# A two-helix minibinder against a YCII-related protein

Our starting design was a 64-residue minibinder whose two helices lay against a YCII-related domain-containing protein from Devosiaceae.

The starting binder: NELLEEFEEFAMEVMDELYEEYEEEIEEDDDEDDFFEFMMDFMSVLSELVREYRDLKEYLEENQ

The target: MKFLTMVKTLNPEVARQPPQALMQAIVQLGMEAGARMTETGGMSLAGTVSTRQGQLLTDGPFAEAKEMVGGYAIYELDSDAEIVRWTERFVELHRKHWPEWDGEVTILHLQQFNMAG

A model of the two together, with the target as the first chain:
Amino acid sequence: MKFLTMVKTLNPEVARQPPQALMQAIVQLGMEAGARMTETGGMSLAGTVSTRQGQLLTDGPFAEAKEMVGGYAIYELDSDAEIVRWTERFVELHRKHWPEWDGEVTILHLQQFNMAG
Amino acid sequence: NELLEEFEEFAMEVMDELYEEYEEEIEEDDDEDDFFEFMMDFMSVLSELVREYRDLKEYLEENQ
Repeated sequence: MKFLTMVKTLNPEVARQPPQALMQAIVQLGMEAGARMTETGGMSLAGTVSTRQGQLLTDGPFAEAKEMVGGYAIYELDSDAEIVRWTERFVELHRKHWPEWDGEVTILHLQQFNMAG
Repeated sequence: NELLEEFEEFAMEVMDELYEEYEEEIEEDDDEDDFFEFMMDFMSVLSELVREYRDLKEYLEENQ
């Protein structure tokens, strides 16, 4: 089963300097996850393209991505319980090392459908 | 397992050096660009360390 997690900081005006102990613990958690975590990276806003009342609206692309909106990871796991457990461990590291951080992790099940006939 | 422990120590040293560079930048400048660049560098280094650790474990399993 494939999952996407997305991490968002809810109080970026307060939580601006992640502690070194947190960063170290995140690396150790990632190494423990091993092959279960198939991809991880940062997310920044590149732009939006939308339609409103029939009008095409394009914002960006931004020449410099100056704002990180969060991090992401993709997991291959056997159950929903496993991704919840990995995610709880990740959030708990924040509670332990960075108690002023308010954040959330969104967990999405990535269901792949065969596009070939 | 002794090579895995050596890699873990190496990984922590790499992260410590990255963090020290970040601390020097924010003390001189409180620009949000420094934090963004640090987090992008951190995610890049994290992804590489995790991949290398995984590759090392596979190698040890195949060659033991």

The binder's first helix followed the target helix carrying Gln20, Met23, Gln24, Val27 and Met31, and reached the neighbouring loop from Arg16 to Pro19. Its second helix leaned on that same target helix and extended over the strands around the target's Thr40, Gly41 and Met68.

Every structure and every effect on binding here came from computation, not experiment. We compared each design with the best one so far, which I'll call the reference. At first, that was the starting design.

## The target helix and the strands beside it

We began with M12Q and L46A, and computed binding went down. The binder's Met12 had lain across the target's Gln24, Val27 and Gln28, whereas glutamine held only Gln24, adding a backbone hydrogen bond. The binder's Leu46 had spanned the target's Val27 and Thr40, and alanine just grazed Val27. Both changes uncovered that nonpolar side chain, a plausible source of the loss.

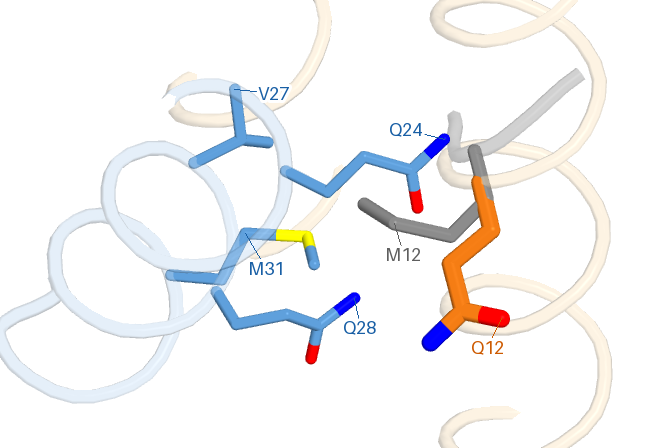
M12Q, with the old side chain in gray, the new one in orange, and target residues Gln24, Val27, Gln28 and Met31 in blue. Each close-up shows one of several predicted models, with close polar atoms joined by dashes; the description keeps to bonds found in a majority of the models.

M15K with D33W was predicted to weaken binding greatly. The binder's Met15 had rested on the target's Val27, while its Asp33 only brushed the target's Lys66. This design could not be placed reliably, so there were no new contacts to read. A charge beside valine may have been costly, but so may the bulky tryptophan.

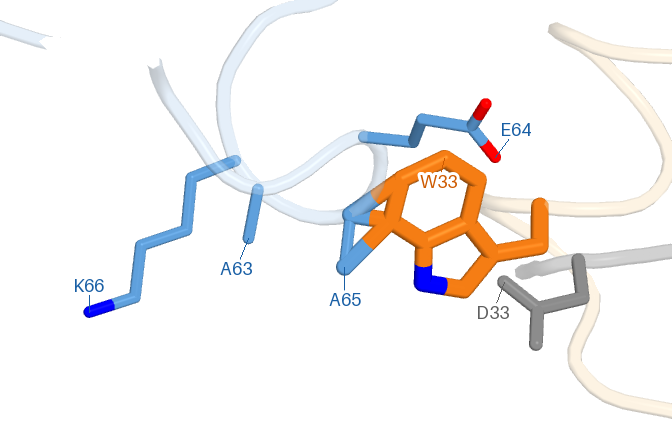
D33W beside target residues Ala63, Glu64, Ala65 and Lys66.

With I26V and L46Q, computed binding stayed about level. Valine at binder position 26 let go of the target's Gln17, and glutamine at 46 kept the target's Val27 but lost Thr40. Elsewhere, the binder's Met39 picked up the target's Pro18. Glutamine is close to leucine in size, so its carbon stem may have provided enough cover. The reference stayed the same.

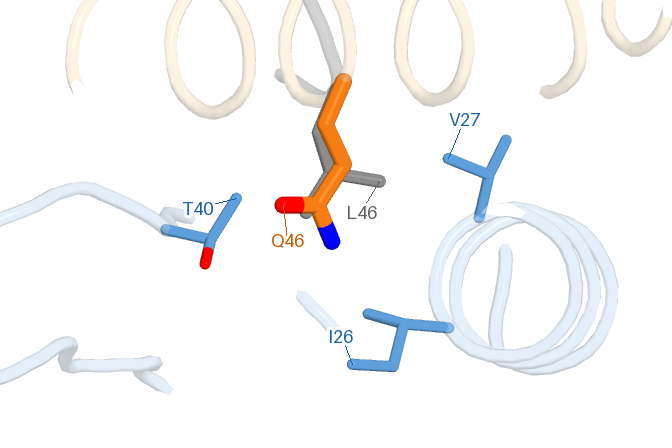
L46Q with target residues Ile26, Val27 and Thr40.

The design carrying I26N and M43N was less likely to bind, by the model. Binder position 26 again lost the target's Gln17. Asparagine at 43 kept methionine's contact with the target's Gly41 and added Gly42, while the binder's Phe7 came away from the target's Met31. Glycines leave a strand's surface flat, and a short polar amide may cover it less favourably than methionine.

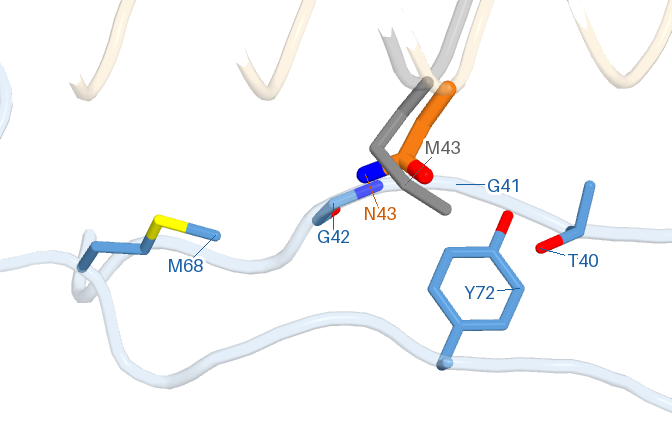
M43N near target residues Thr40, Gly41, Gly42 and Met68.

Next came F7V and M43T, which lowered computed binding. The binder's Phe7 had reached the target's Met31, and valine fell short of it. Threonine at binder position 43 still met the target's Gly41, though with less nonpolar surface to offer. Like the previous design, this one both shortened residue 43 and lost a contact with the target's Met31, so either could have mattered.

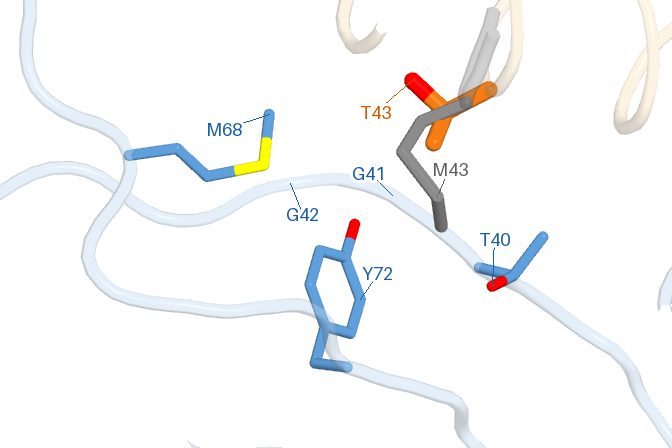
M43T near target residues Gly41, Gly42, Met68 and Tyr72.

F36D and Y53L together were predicted to weaken binding. The binder's Phe36 had spread over the target's Ser44, Ala65, Glu67 and Met68, whereas aspartate only skimmed Lys66 and Met68. Leucine at binder position 53 stayed on the target's Met31, as tyrosine had. Suspicion therefore fell on position 36, where a broad ring had become a small acid near a target glutamate.

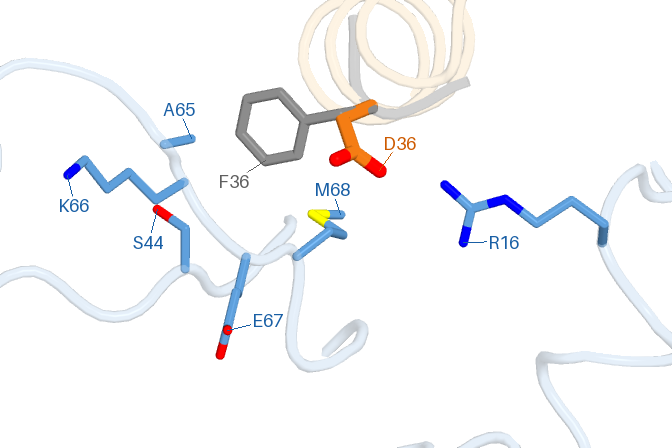
F36D among target residues Ser44, Ala65, Lys66, Glu67 and Met68.

When A11V was paired with F42G, computed binding went down. Valine at binder position 11 kept alanine's contact with the target's Met31. The binder's Phe42 had nestled among the target's Met23, Ile26 and Val27, and glycine left that patch bare. The binder also shifted, losing contacts at the target's Met31, Arg16 and Pro18. The ring had probably helped seat it, and glycine tends to loosen a helix besides.

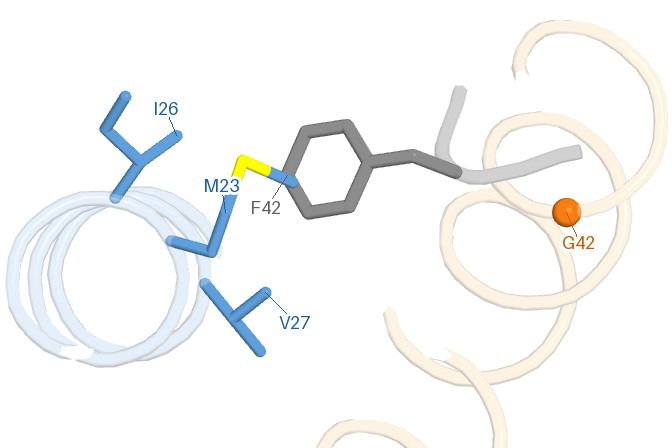
F42G facing target residues Met23, Ile26 and Val27.

By the model, L46Y with R54P made binding far less likely. The binder's Leu46 had touched the target's Val27 and Thr40, and its Arg54 the target's Ala35. No trustworthy arrangement emerged afterwards. Proline lacks the backbone hydrogen that a helix relies on, and tyrosine may have been too large for its site, but we could not separate the two.

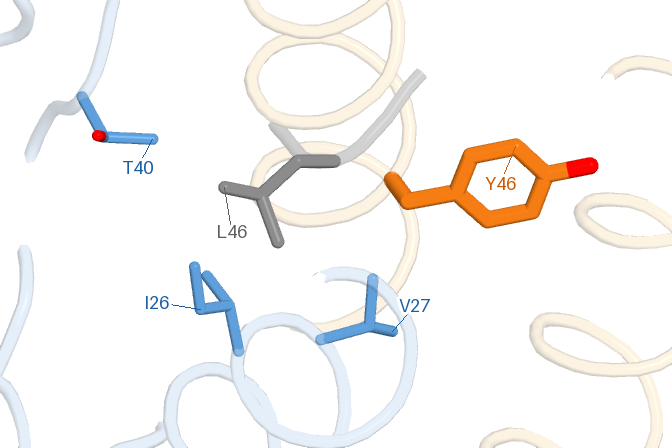
L46Y laid onto the earlier design's pose, with target residues Ile26, Val27 and Thr40.

For I26S and M40N, the prediction was weaker binding. Serine at binder position 26 kept only a trace of isoleucine's contact with the target's Gln17. The binder's Met40 had hardly reached the target's Gly42, and asparagine settled against the target's Met68 instead. Backbone hydrogen bonds were traded too, with one gained at the target's Thr40 and one lost at Arg16. These mixed contacts did not clearly explain the result.

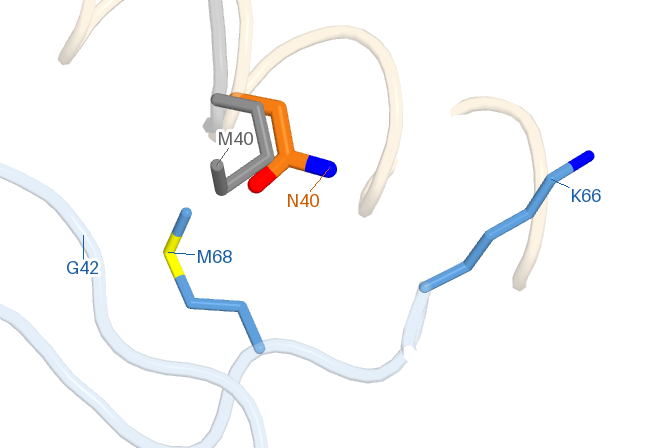
M40N with target residues Gly42, Lys66 and Met68.

D33P and L46R brought computed binding down. Proline removed the faint contact between the binder's Asp33 and the target's Lys66. Arginine kept leucine's contact with the target's Val27, reached the target's Ile26 and hydrogen-bonded to Thr40. That looked attractive, but partly burying a charge can cost more than a hydrogen bond repays. The proline may also have disturbed the second helix.

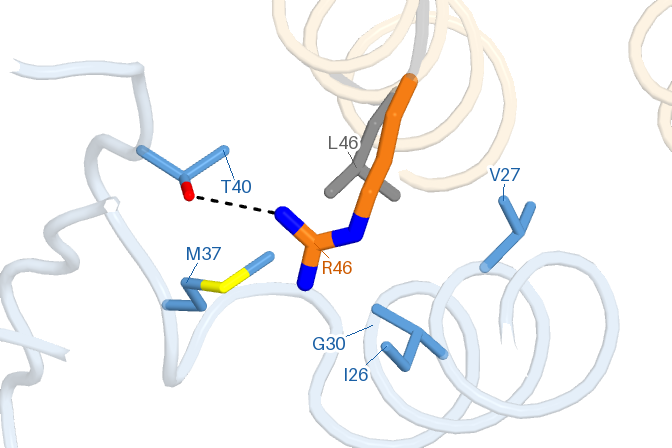
L46R among target residues Ile26, Val27, Gly30, Met37 and Thr40.

With M15Y and R54M, computed binding fell steeply. The original binder residues had contacted the target's Val27 and Ala35, respectively, and the new design had no dependable placement. Both lysine and tyrosine at binder position 15 had now accompanied large losses, perhaps because the site had little tolerance for charge or bulk. Neither had been tried alone, however.

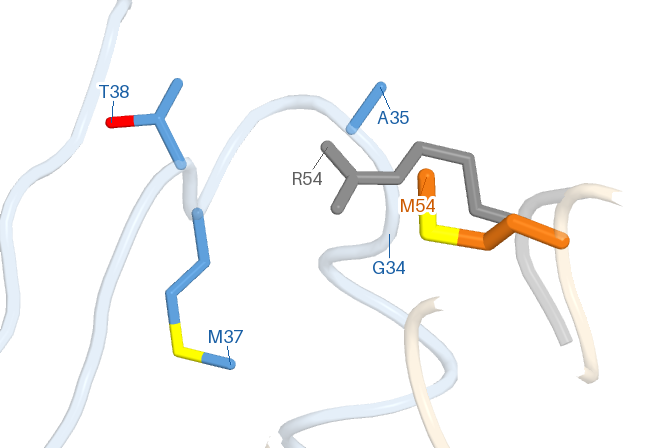
R54M beside target residues Gly34, Ala35, Met37 and Thr38.

## The proline loop and the helix that follows

The next design carried F35Y and F38Y, and computed binding went up sharply. The binder's rings kept their partners, position 35 on the target's Pro18 and position 38 on the target's Met23. Nearby, the binder's Tyr19 gained a hydrogen bond to the target's Gln17, and its Asp16 fitted against the target's Gln24. The binder's Tyr22 exchanged a hydrogen bond to the target's Arg16 backbone for contact with Gln17.

Neither new hydroxyl showed a hydrogen bond to the target, so the contacts did not fully explain the size of the gain. Tyrosine may have suited a partly exposed edge by keeping the ring and offering water a polar tip. Both changes went forward in the new reference.

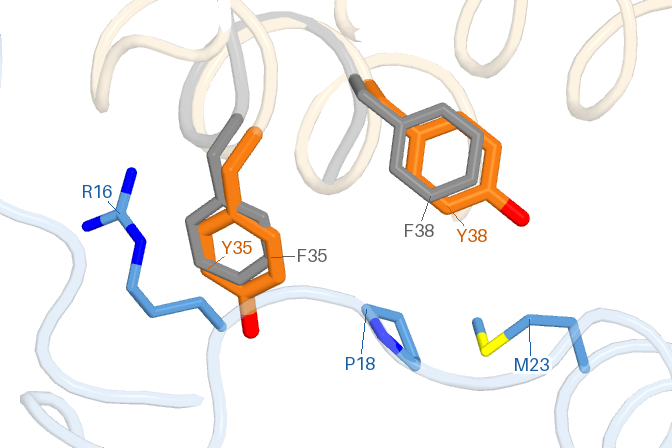
F35Y and F38Y with target residues Arg16, Pro18 and Met23.

Adding E8M and M40Y left computed binding essentially unchanged. Methionine at binder position 8 lay against the target's Met31, which glutamate had only grazed. Tyrosine at binder position 40 largely gave up the contact that methionine now made with the target's Met68. The effects may have cancelled, or both may have been minor, and neither change was kept.

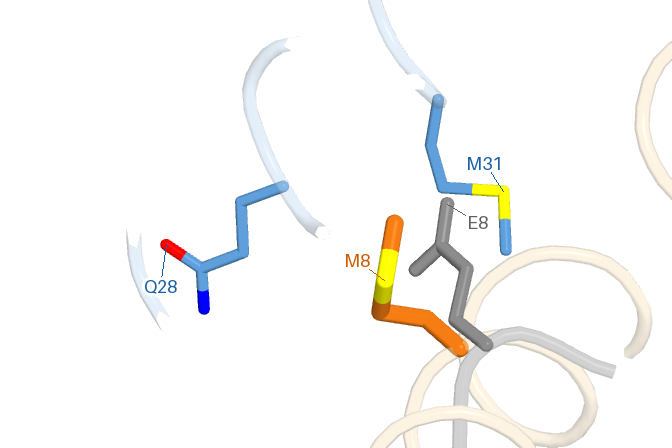
E8M beside target residues Gln28 and Met31.

Y19I with S47T was predicted to weaken binding severely. The binder's Tyr19 had hydrogen-bonded to the target's Gln17 and to the backbone of Pro18 and Gln20, while lying against Pro19, Gln20 and Met23. The binder's Ser47 had scarcely met the target's Thr40. The new complex was too uncertain to inspect, but losing the tyrosine seemed the likelier cause, since isoleucine has neither ring nor hydroxyl.

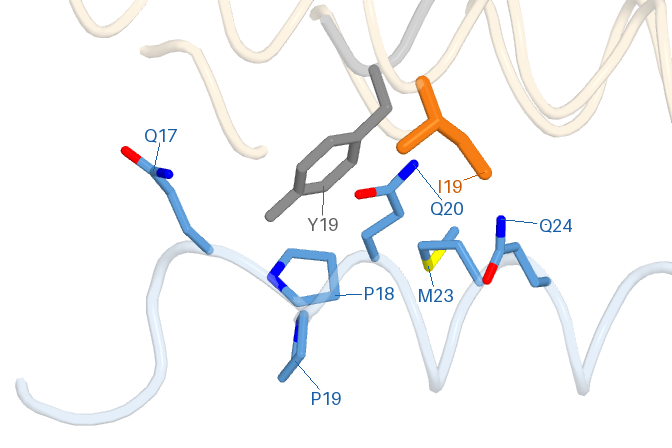
Y19I among target residues Gln17, Pro18, Pro19, Gln20 and Met23.

E20Q and V50Q made the design less likely to bind, by the model. The binder's Glu20 had only a glancing contact with the target's Gln20, and that disappeared. The binder's Val50 had fitted against the target's Gly30, Met31 and Met37. Glutamine there gained a hydrogen bond to the Gly30 backbone but lost Met37, suggesting that this patch preferred a compact nonpolar group.

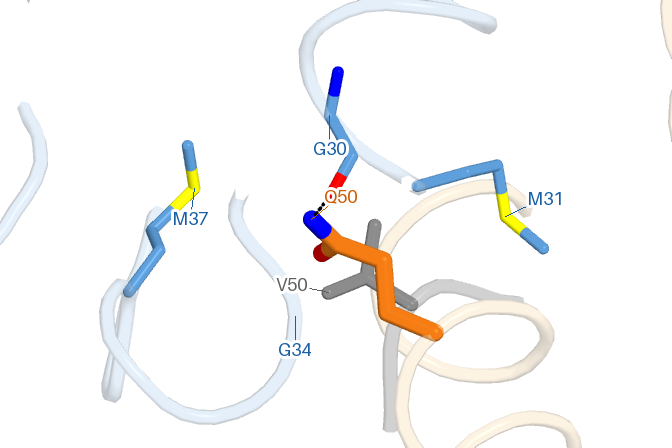
V50Q with target residues Gly30, Met31, Gly34 and Met37.

M15V and Y22F were predicted to strengthen binding. Where the binder's Met15 had met only the target's Val27, valine engaged Met23, Gln24 and Val27. Phenylalanine at binder position 22 stayed on the target's Gln17, and the binder's Tyr35 gained the target's Arg16, although its Tyr19 lost the hydrogen bond to Gln17.

A small nonpolar residue at 15 may have let the helices nest more closely, which would fit the results with lysine and tyrosine. Y22F could also have contributed. Both changes joined F35Y and F38Y in the reference.

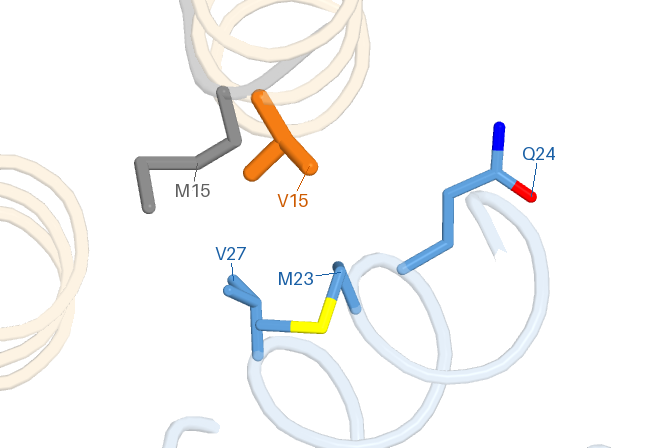
M15V facing target residues Met23, Gln24 and Val27.

## The rims of the site, at strand and loop

With F36Y and D55E, computed binding held roughly steady. Tyrosine at binder position 36 hydrogen-bonded to the target's Ser44, kept Glu67 and Met68, and traded Ala65 for Lys66. Binder position 55 had no lasting contact before or after. The binder's Tyr35 slipped off the target's Pro18, which may have offset any benefit from the new bond. The reference was retained.

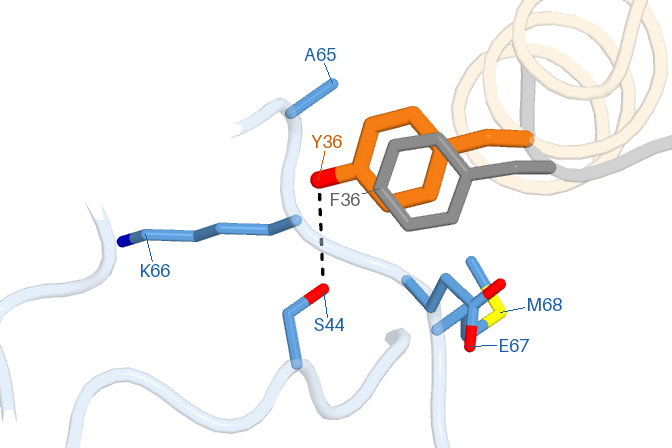
F36Y with target residues Ser44, Ala65, Lys66, Glu67 and Met68.

Y19Q together with V50L sent computed binding far down. Glutamine at binder position 19 still held the target's Gln20 but gave up Pro18, Pro19 and Met23. Leucine at binder position 50 kept the target's Gly30 and swapped Met37 for Met31. The binder's Val15 also lost the target's Gln24 and Val27. This again suggested that Tyr19 anchored the first helix, though the larger leucine may have shared responsibility.

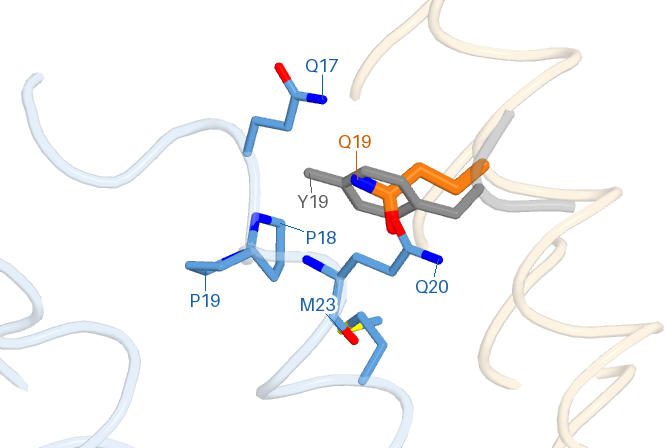
Y19Q beside target residues Gln17, Pro18, Pro19, Gln20 and Met23.

Paired with K57Q, F36Y gave a design about as likely to bind as the reference, by the model. This time the ring rested only on the target's Lys66, leaving phenylalanine's broader patch. Binder position 57, previously out of contact, just brushed the target's Gly34. New hydrogen bonds from the binder's Ser47 and Arg54 to the target's backbone at Thr40 and Met37 may have compensated. Neither change was carried forward.

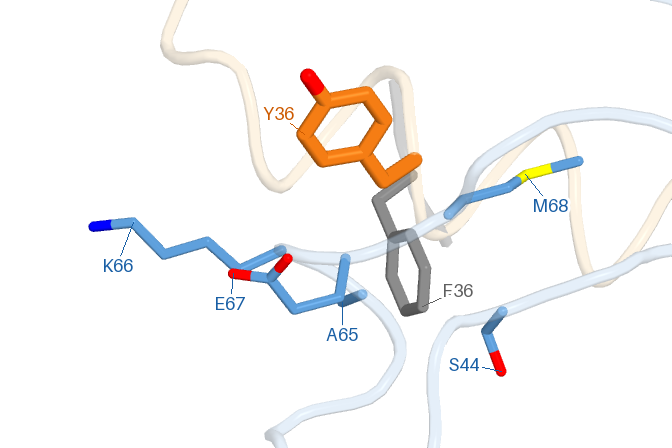
F36Y near target residues Ser44, Lys66, Glu67 and Met68.

## The whole interface

The best design overall carried M15V, Y22F, F35Y and F38Y. Its computed binding was far above that of the start, and its interface was predicted with confidence.

The final binder: NELLEEFEEFAMEVVDELYEEFEEEIEEDDDEDDYFEYMMDFMSVLSELVREYRDLKEYLEENQ

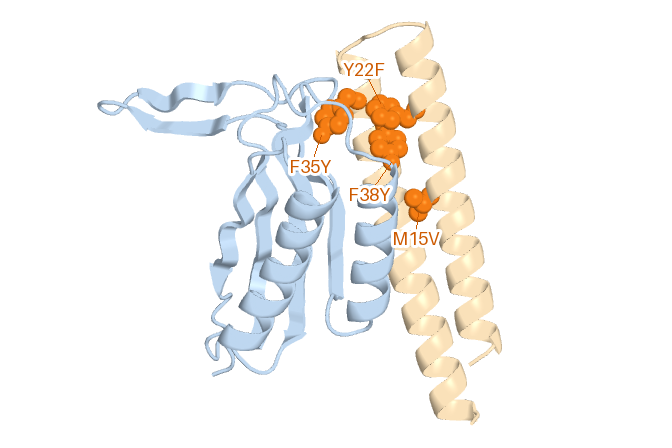
The whole final complex, with the target in pale blue, the binder in pale orange and the side chains that differ from the start as orange spheres.

So what did this target want? The predictions favoured nonpolar cover along its Met23, Val27 and Met31, supplied by the binder's Phe7, Met12, a compact Val15 and the ring of Phe42. At the target's proline loop, they favoured the binder's Tyr19, which combined ring contact with hydrogen bonds to the backbone, alongside Phe22 and the tyrosine pair at 35 and 38. Toward the strands, they favoured an aromatic ring at binder position 36, methionine over short polar residues at 43, and valine at 50. Position 46 accepted a medium-sized, uncharged side chain, either leucine or glutamine.

The predictions argued against replacing the binder's Tyr19, stripping the rings from 36 or 42, putting charge or bulk at 15 or 46, and introducing proline into the second helix. Because the changes came in pairs, each preference for a single position remained an inference. Across the designs, though, an extra hydrogen bond was no guarantee of stronger computed binding, and the gains came from conservative changes that kept the nonpolar contacts in place.